The target is a bacterial protein containing a polymerase nucleotidyl transferase domain.

Target sequence: MAKKTTNLDRIIKSFQRELKKMGIRSERVVVFGSYANGTAREDSDIDLFVVSRDWEKYNLRERLEILGVAAVRILEPVQAQGVTPHEIETKQVPMYWWDVVKEASVG

The binder is an 86-residue minibinder that meets it with two helices.

Starting binder sequence: SLEKEKEDLQYEPYQLPMTRNNILVEMDAVFNNPSMSEAAKRRAHRRNMRRLWRLMKKFRAQYKKVRKWKKRKAAAEAAGGGHHHH

Co-folded model of the target and the binder:
């Protein structure tokens, strides 16, 4: 019986590929929420931070629009935010996003 | 018709991501508003979290349609892959 490729890895690669078409080269992807804490179910959202320097020229709405288009194009329940390496290193990630993730994870 | 359904599934979810993005932008604006009291910020945040929670239920329903479509597509491809008449 052949070993299955992990579904999450396939989805993340597809998401990154769509983002690259839109000019966002993802340096790394951080998984959080239910997939990170092991409580994910089949209907769970896939919560990601997409780390890229290409986000520097985009505000919150623009980042969310780009990420939303990519998620719709791959037809996966990705809920993502774009952050730069600088924002992560200096902990400038918007604090309200953690509340959003916690509420979605209770789901 | 499976391809037509795919287009509809991709087109239809456009409204849900746009609504979600508007809620998230509003939450950011509330969080960063220096003129709001902490109590006012908490009330607005609770209201927006309820809105987001209700919207996420719609997202889950939409993705259930997508999962059903994926199963039908897989079944159709399996049925067509070895057949050569009818």
């Amino acid at each position: 019986m052949a070993k299955k490729t992990t579904n999450l890895d396939r989805i993340i690669k597809s998401f990154q590929r769509e983002l690259k078409k839109m000019g966002i080269r993802s340096e790394r992807v951080v998984v959080f929420g239910s997939y990170a804490n092991g409580t994910a179910r089949e209907d769970s959202d896939i919560d990601l931070f997409v780390v890229s320097r290409d986000w520097e020229k985009y505000n919150l709405r623009e980042r969310l629009e780009i990420l939303g288009v990519a998620a719709v194009r791959i037809l996966e329940p990705v809920q993502a935010q774009g952050v730069t390496p600088h924002e992560i290193e200096t902990k400038q990630v918007p604090m309200y996003w953690w509340d959003v993730v916690k509420e979605a994870s209770v789901g | 018709s499976l391809e037509k359904e795919k287009e509809d599934l991709q087109y239809e979810p456009y409204q849900l991501p746009m609504t979600r993005n508007n809620i998230l932008v509003e939450m950011d604006a509330v969080f960063n508003n220096p003129s709001m009291s902490e109590a006012a910020k908490r009330r607005a945040h609770r209201r927006n979290m309820r809105r987001l929670w209700r919207l996420m239920k719609k997202f889950r329903a939409q993705y259930k349609k997508v999962r059903k479509w994926k199963k039908r597509k897989a079944a159709a491809e399996a049925a067509g892959g070895g057949h050569h008449h009818h």

The site on the target comprises a helix running through Leu60, Leu64 and Val72, a loop carrying Leu75 and Glu76, a strand around Gln79, a helical patch from Met95 to Glu103, and an acidic loop around Glu42. All structures and binding outcomes here come from computation, not measurement. Each variant makes a substitution in the binder and is compared with the current lead, initially the starting design.

## Variant 1

Problem: What does Asp28→Tyr, in helix 1, do to predicted affinity?

Solution: Predicted affinity decreases, so the starting design stays. Asp28 lies against target Leu60 and Tyr96. With tyrosine, the binder cannot be placed reliably, leaving no new contacts to explain the loss.

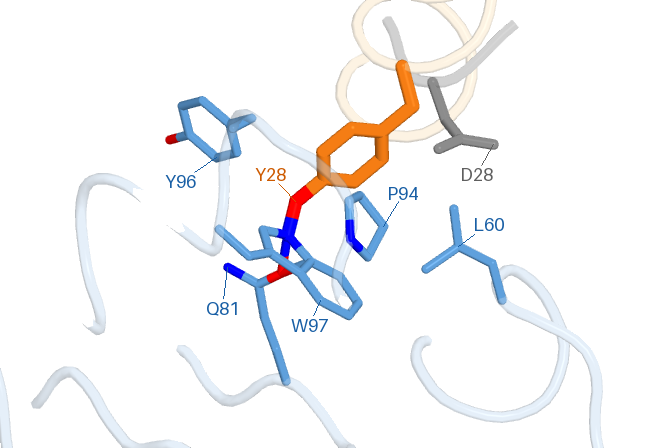
Asp28→Tyr near target Leu60 and Tyr96, with the old side chain gray, the new one orange and target residues blue. These views use one predicted model apiece and draw its polar contacts as dashes; the text follows the consensus of the predictions, so the two can differ.

## Variant 2

Problem: How does Leu9→Phe, early in helix 1, fare?

Solution: It is expected to be a weaker binder and is dropped. Leucine only grazes target Leu75, and the phenylalanine variant has no dependable modelled arrangement, so the cause is unclear.

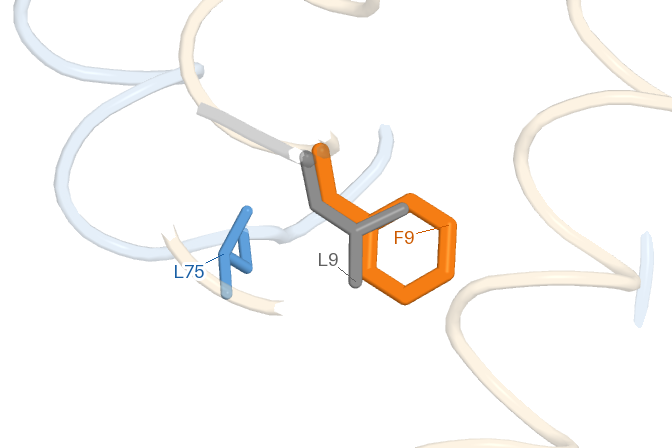
Leu9→Phe beside target Leu75.

## Variant 3

Problem: What follows from Pro13→Leu in helix 1?

Solution: This variant is predicted to bind far more tightly and becomes the current lead. Proline hardly reaches target Val72, whereas leucine rests against it. Binder Gln10 also gains a hydrogen bond to that valine's backbone, binder Tyr14 meets target Val69, and binder Val25 meets target Leu60. Leucine probably helps both by covering a nonpolar surface and by replacing a residue that disrupts helical hydrogen bonding.

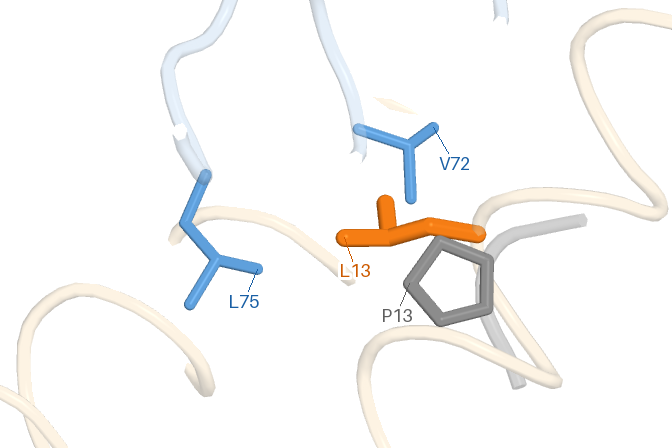
Pro13→Leu with target Val72 and Leu75.

## Variant 4

Problem: Does Lys70→His, in helix 2, change the prediction?

Solution: It comes out behind, and lysine stays. Both residues hydrogen-bond to the backbone of target Leu75, but only lysine forms a salt bridge with target Glu76. Histidine is shorter and mostly uncharged, so the lost charge pairing is the likely cost.

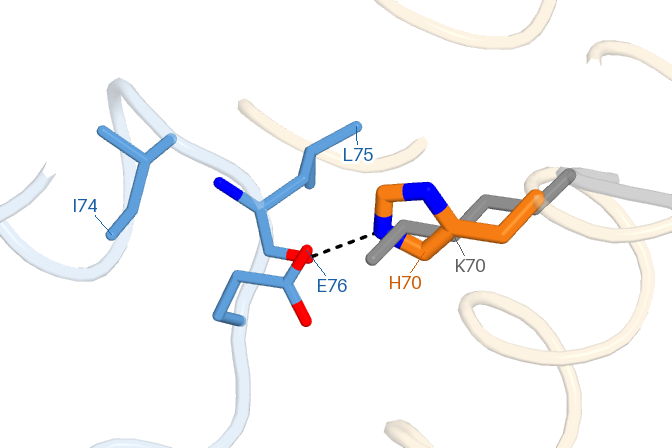
Lys70→His near target Leu75 and Glu76.

## Variant 5

Problem: How does His45→Arg, in helix 2, compare with the current lead?

Solution: Predicted affinity is about the same, so histidine remains. Arginine trades a hydrogen bond with target Asp99 for a salt bridge, but loses contact with target Tyr96 and approaches the target's positive Lys102. That tyrosine also gains binder Leu24 as a partner and loses binder Phe31. These effects may cancel.

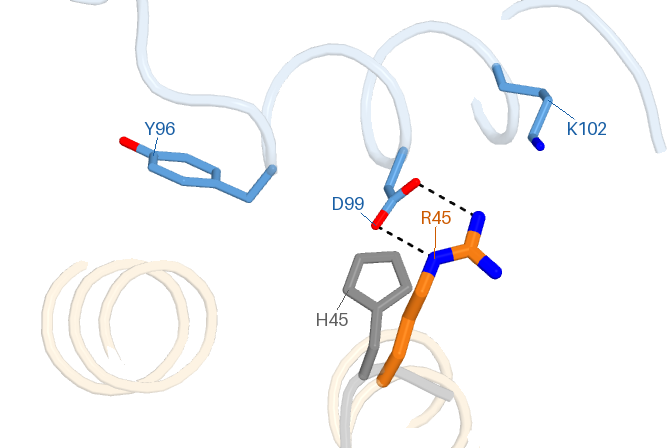
His45→Arg among target Tyr96, Asp99 and Lys102.

## Variant 6

Problem: What is the effect of Val25→Phe in helix 1?

Solution: Predicted affinity decreases sharply, and valine is kept. Valine sits snugly against target Leu60 and Arg61, while phenylalanine only skims them, and binder His45 loses its packing against target Asp99. The ring is probably too bulky to settle here.

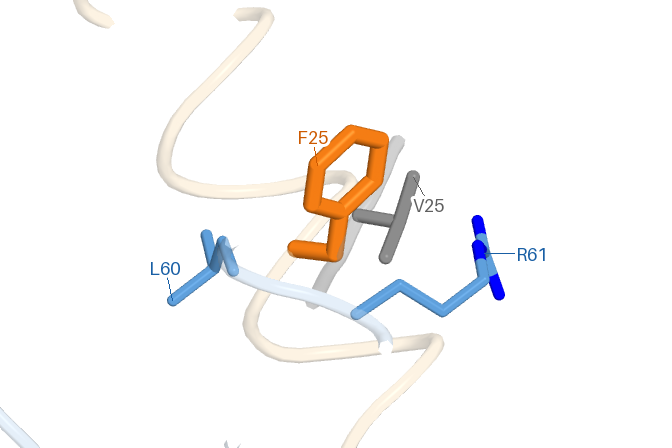
Val25→Phe beside target Leu60 and Arg61.

## Variant 7

Problem: Where does Met27→Ile, in helix 1, rank?

Solution: It comes out roughly level in the prediction and is not adopted. Methionine spans target Tyr96 and Val100, whereas isoleucine reaches only the tyrosine. Packing between binder His45 and target Asp99 also disappears, apparently at little cost.

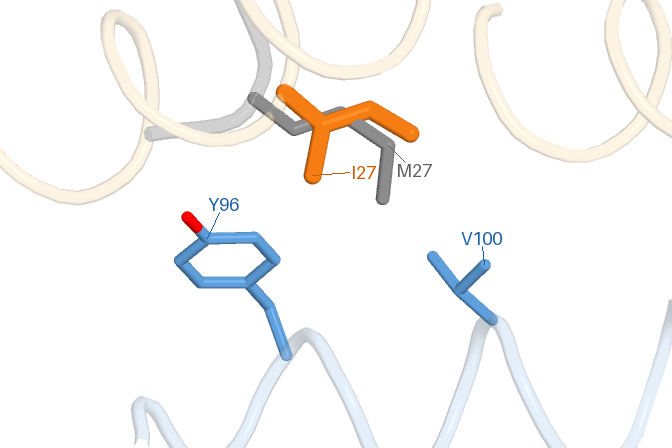
Met27→Ile with target Tyr96 and Val100.

## Variant 8

Problem: What happens with Asn21→Thr in helix 1?

Solution: The variant is expected to be a stronger binder and takes over as the current lead. Asparagine contacts target Leu64, and threonine extends this to target Arg61 and Glu65. Binder Pro17 now meets target Gly68 and Val72, and binder Met18 meets target Glu65. The compact, less polar threonine may let the facing helices fit more closely.

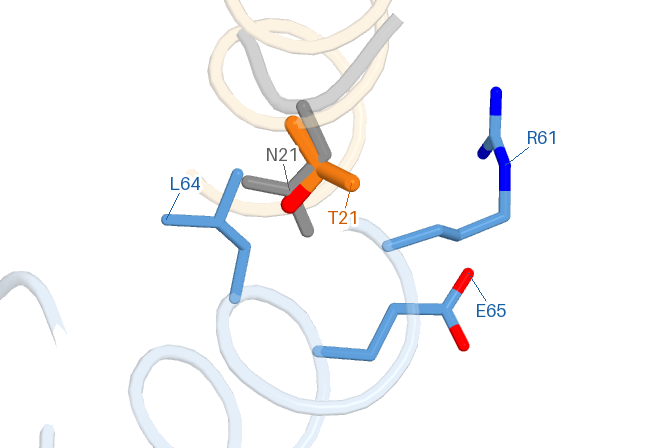
Asn21→Thr facing target Arg61, Leu64 and Glu65.

## Variant 9

Problem: How does the prediction respond to Pro17→Tyr in helix 1?

Solution: Predicted affinity increases, making this the current lead. Tyrosine keeps proline's contacts with target Gly68 and Val72, adds target Ala71, and hydrogen-bonds to the backbone of target Val78. The small glycine and alanine plausibly leave room for a ring, and removing proline may steady the helix. The gain comes even though binder Leu13 and Tyr14 draw away from target Val72, and the latter from target Val69 too.

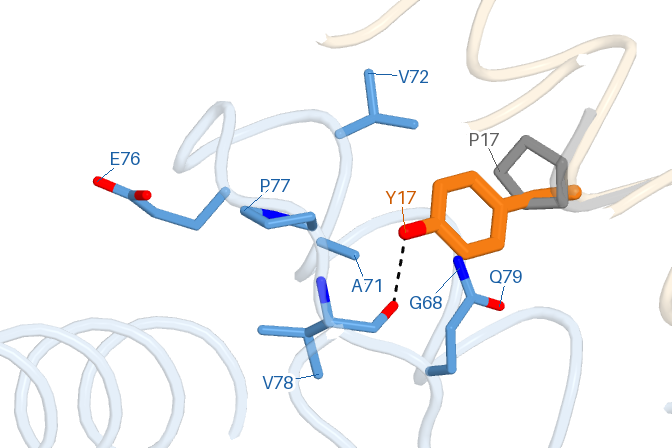
Pro17→Tyr with target Gly68, Ala71, Val72 and Val78.

## Variant 10

Problem: What does Val25→Ile do in helix 1?

Solution: Predicted binding hardly changes, and valine stays. Isoleucine preserves the contacts with target Leu60 and Arg61, while binder Phe59 meets target Gln79 and binder Arg60 forms a salt bridge with target Asp45. The position seems to accommodate a modest branched side chain more readily than a ring.

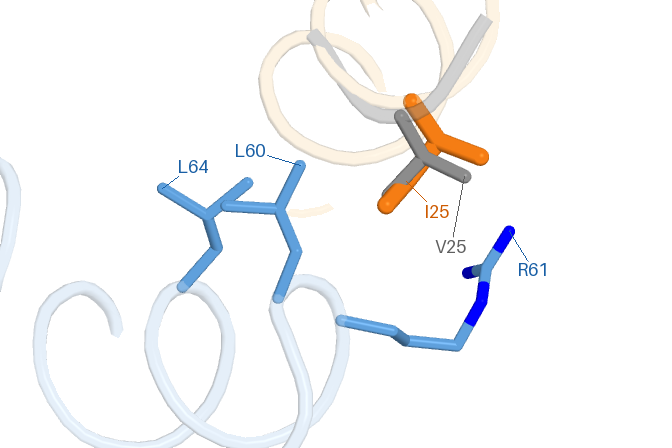
Val25→Ile near target Leu60, Arg61 and Leu64.

## Variant 11

Problem: Leu24→Arg puts a charge in helix 1. What results?

Solution: The prediction is essentially a tie, so leucine remains. Arginine retains contact with target Leu64, reaches target Trp97 and hydrogen-bonds to target Gln81. Binder Met18 gains contact with target Glu65, but binder His45 loses its hydrogen bond to target Asp99, perhaps offsetting the additions.

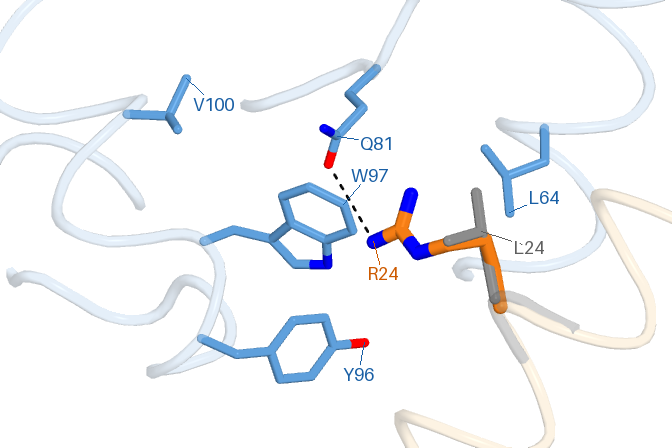
Leu24→Arg among target Leu64, Gln81 and Trp97.

## Variant 12

Problem: How does Trp53→Gln, in helix 2, perform?

Solution: It is expected to bind about as well, and the current lead stands. Either side chain merely brushes target Glu103, suggesting that this position contributes little to the interface.

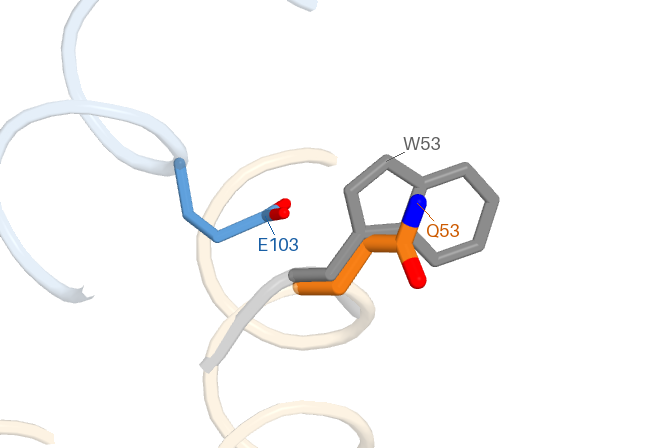
Trp53→Gln beside target Glu103.

## Variant 13

Problem: What comes of Gln10→Phe in helix 1?

Solution: Predicted affinity holds steady, and glutamine is retained. Both residues lie against target Val72 and Leu75, but phenylalanine cannot hydrogen-bond to the valine's backbone. Binder Leu13 regains target Val72 while binder Lys6 loses target Leu75. Extra nonpolar contact may compensate for the missing bond.

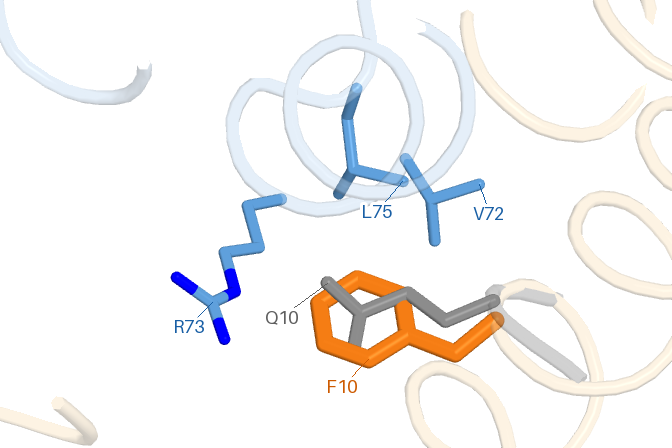
Gln10→Phe with target Val72, Arg73 and Leu75.

## Variant 14

Problem: Does Tyr14→Ile, in helix 1, shift predicted binding?

Solution: Not appreciably, so tyrosine stays. It sits at the fringe of target Val69 and Val72. With the substitution, binder Ile14 and Leu13 both engage target Val72, and the contacts do not explain why this brings no benefit.

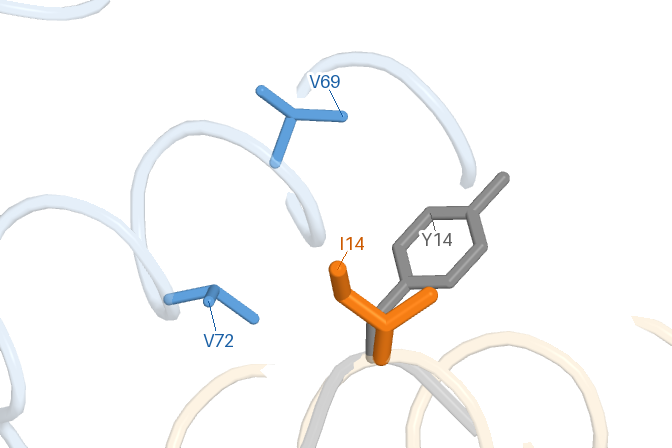
Tyr14→Ile near target Val69 and Val72.

## Variant 15

Problem: How does Met56→Phe, in helix 2, turn out?

Solution: It finishes about even in the prediction and is not carried forward. Both side chains lean on target Gln79, and binder Phe31 picks up target Pro94. Either large nonpolar residue seems adequate to cover this part of the strand.

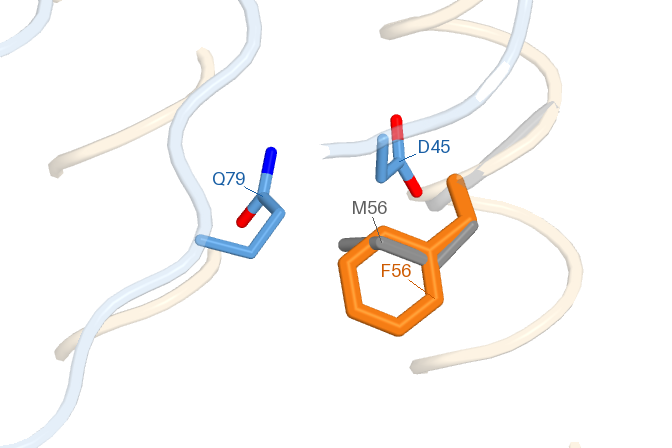
Met56→Phe with target Asp45 and Gln79.

## Variant 16

Problem: What is expected of Met27→Phe in helix 1?

Solution: Computed affinity is similar, and methionine remains. In the current lead, methionine contacts target Tyr96. Phenylalanine also reaches target Val100, but the hydrogen bond between binder His45 and target Asp99 is lost, possibly an even exchange.

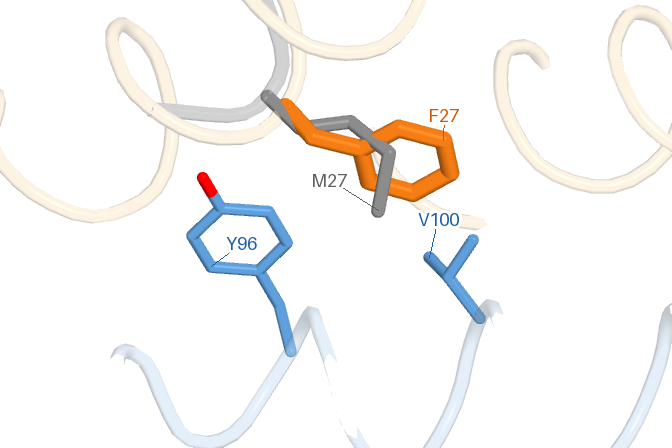
Met27→Phe beside target Tyr96 and Val100.

## Variant 17

Problem: Phe31→Ala removes a ring from helix 1. With what result?

Solution: Predicted binding is largely unchanged, and the current lead is kept. Phenylalanine touches target Met95 and Tyr96, while alanine keeps only the tyrosine contact. The ring appears dispensable here.

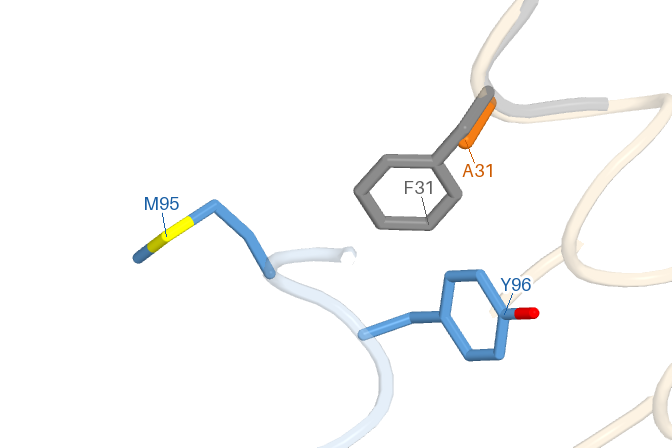
Phe31→Ala near target Met95 and Tyr96.

## Variant 18

Problem: Where does Phe59→Leu, in helix 2, land?

Solution: It is predicted to bind comparably, so phenylalanine stays. Neither residue does more than graze target Gln79. Hydrogen bonds appear from binder Tyr17 to target Gln79 and from binder Trp53 to target Glu103, and binder Leu13 meets target Val72. Binder Arg20, however, loses its bond to the backbone of target Ala80, and the rearrangement yields no evident advantage.

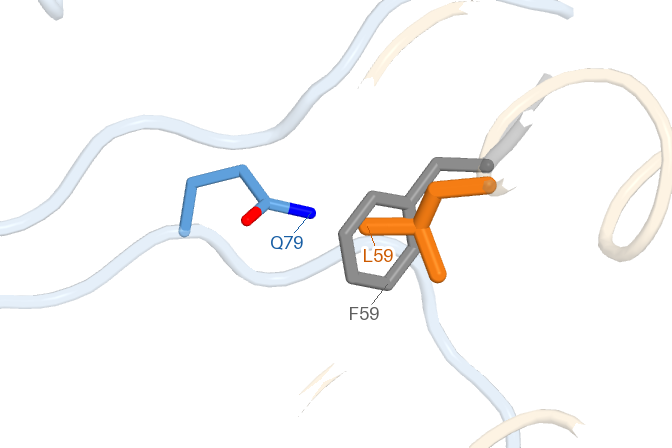
Phe59→Leu beside target Gln79.

## Variant 19

Problem: What does Asp28→Tyr do in helix 1 of the current lead?

Solution: Predicted affinity stays about the same, and aspartate is retained. Tyrosine keeps contact with target Leu60 but gives up aspartate's packing and hydrogen bond with target Tyr96, while binder Phe59 gains target Gln79. The same substitution comes out behind in the starting design, so its effect seems to depend on the surrounding sequence.

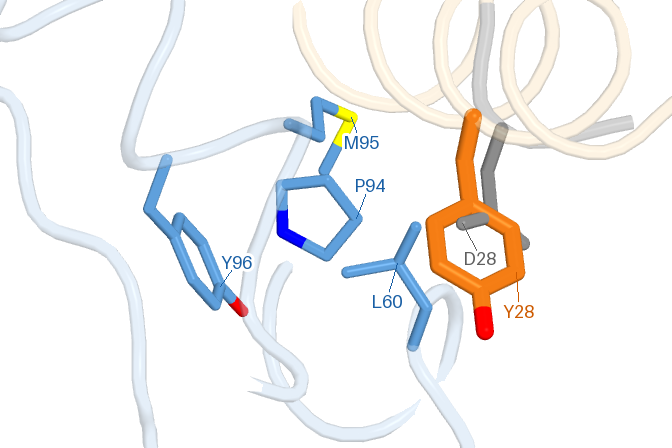
Asp28→Tyr with target Leu60, Met95 and Tyr96.

## What the target wants

The best design overall is variant 9, which carries Pro13→Leu + Pro17→Tyr + Asn21→Thr. It is predicted to bind far more tightly than the start, with a confidently modelled interface.

Final binder sequence: SLEKEKEDLQYELYQLYMTRTNILVEMDAVFNNPSMSEAAKRRAHRRNMRRLWRLMKKFRAQYKKVRKWKKRKAAAEAAGGGHHHH

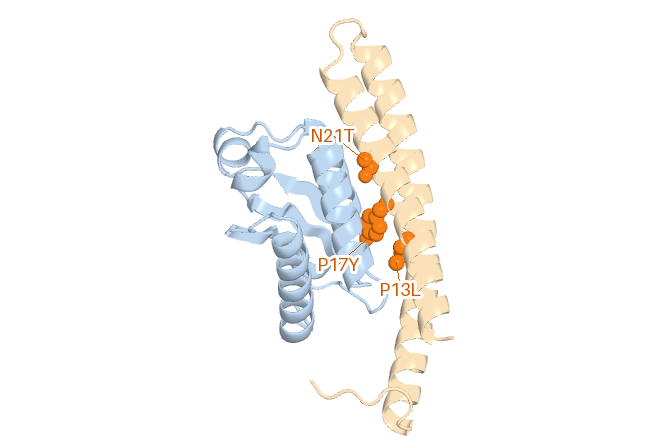
The final complex, with the target pale blue, the binder pale orange and side chains that differ from the start as orange spheres.

The predictions favor a binder helix 1 that lies closely along the target helix from Leu60 to Val72. They prefer leucine to proline at binder position 13, perhaps partly for helix shape, since its direct contact fades in the final design. They also favor tyrosine at 17, covering target Gly68 and Ala71 and bonding to the strand backbone, compact threonine at 21, and valine or isoleucine at 25 against target Leu60 and Arg61.

On binder helix 2, they favor a long, positive side chain at 70 to pair with target Glu76. Binder Arg20 and Arg67 make polar links to target Gln79 and Glu42 respectively, and binder Met49 and Leu52 cover target Val100, though no variant tests these positions.

Binder positions 10, 14, 24, 27, 31, 45, 53, 56 and 59 tolerate the alternatives tried, and added contacts there do not by themselves raise predicted affinity. The predictions argue against proline at binder positions 13 and 17, phenylalanine at 9 and especially 25, and histidine at 70. Tyrosine at 28 is neutral at best.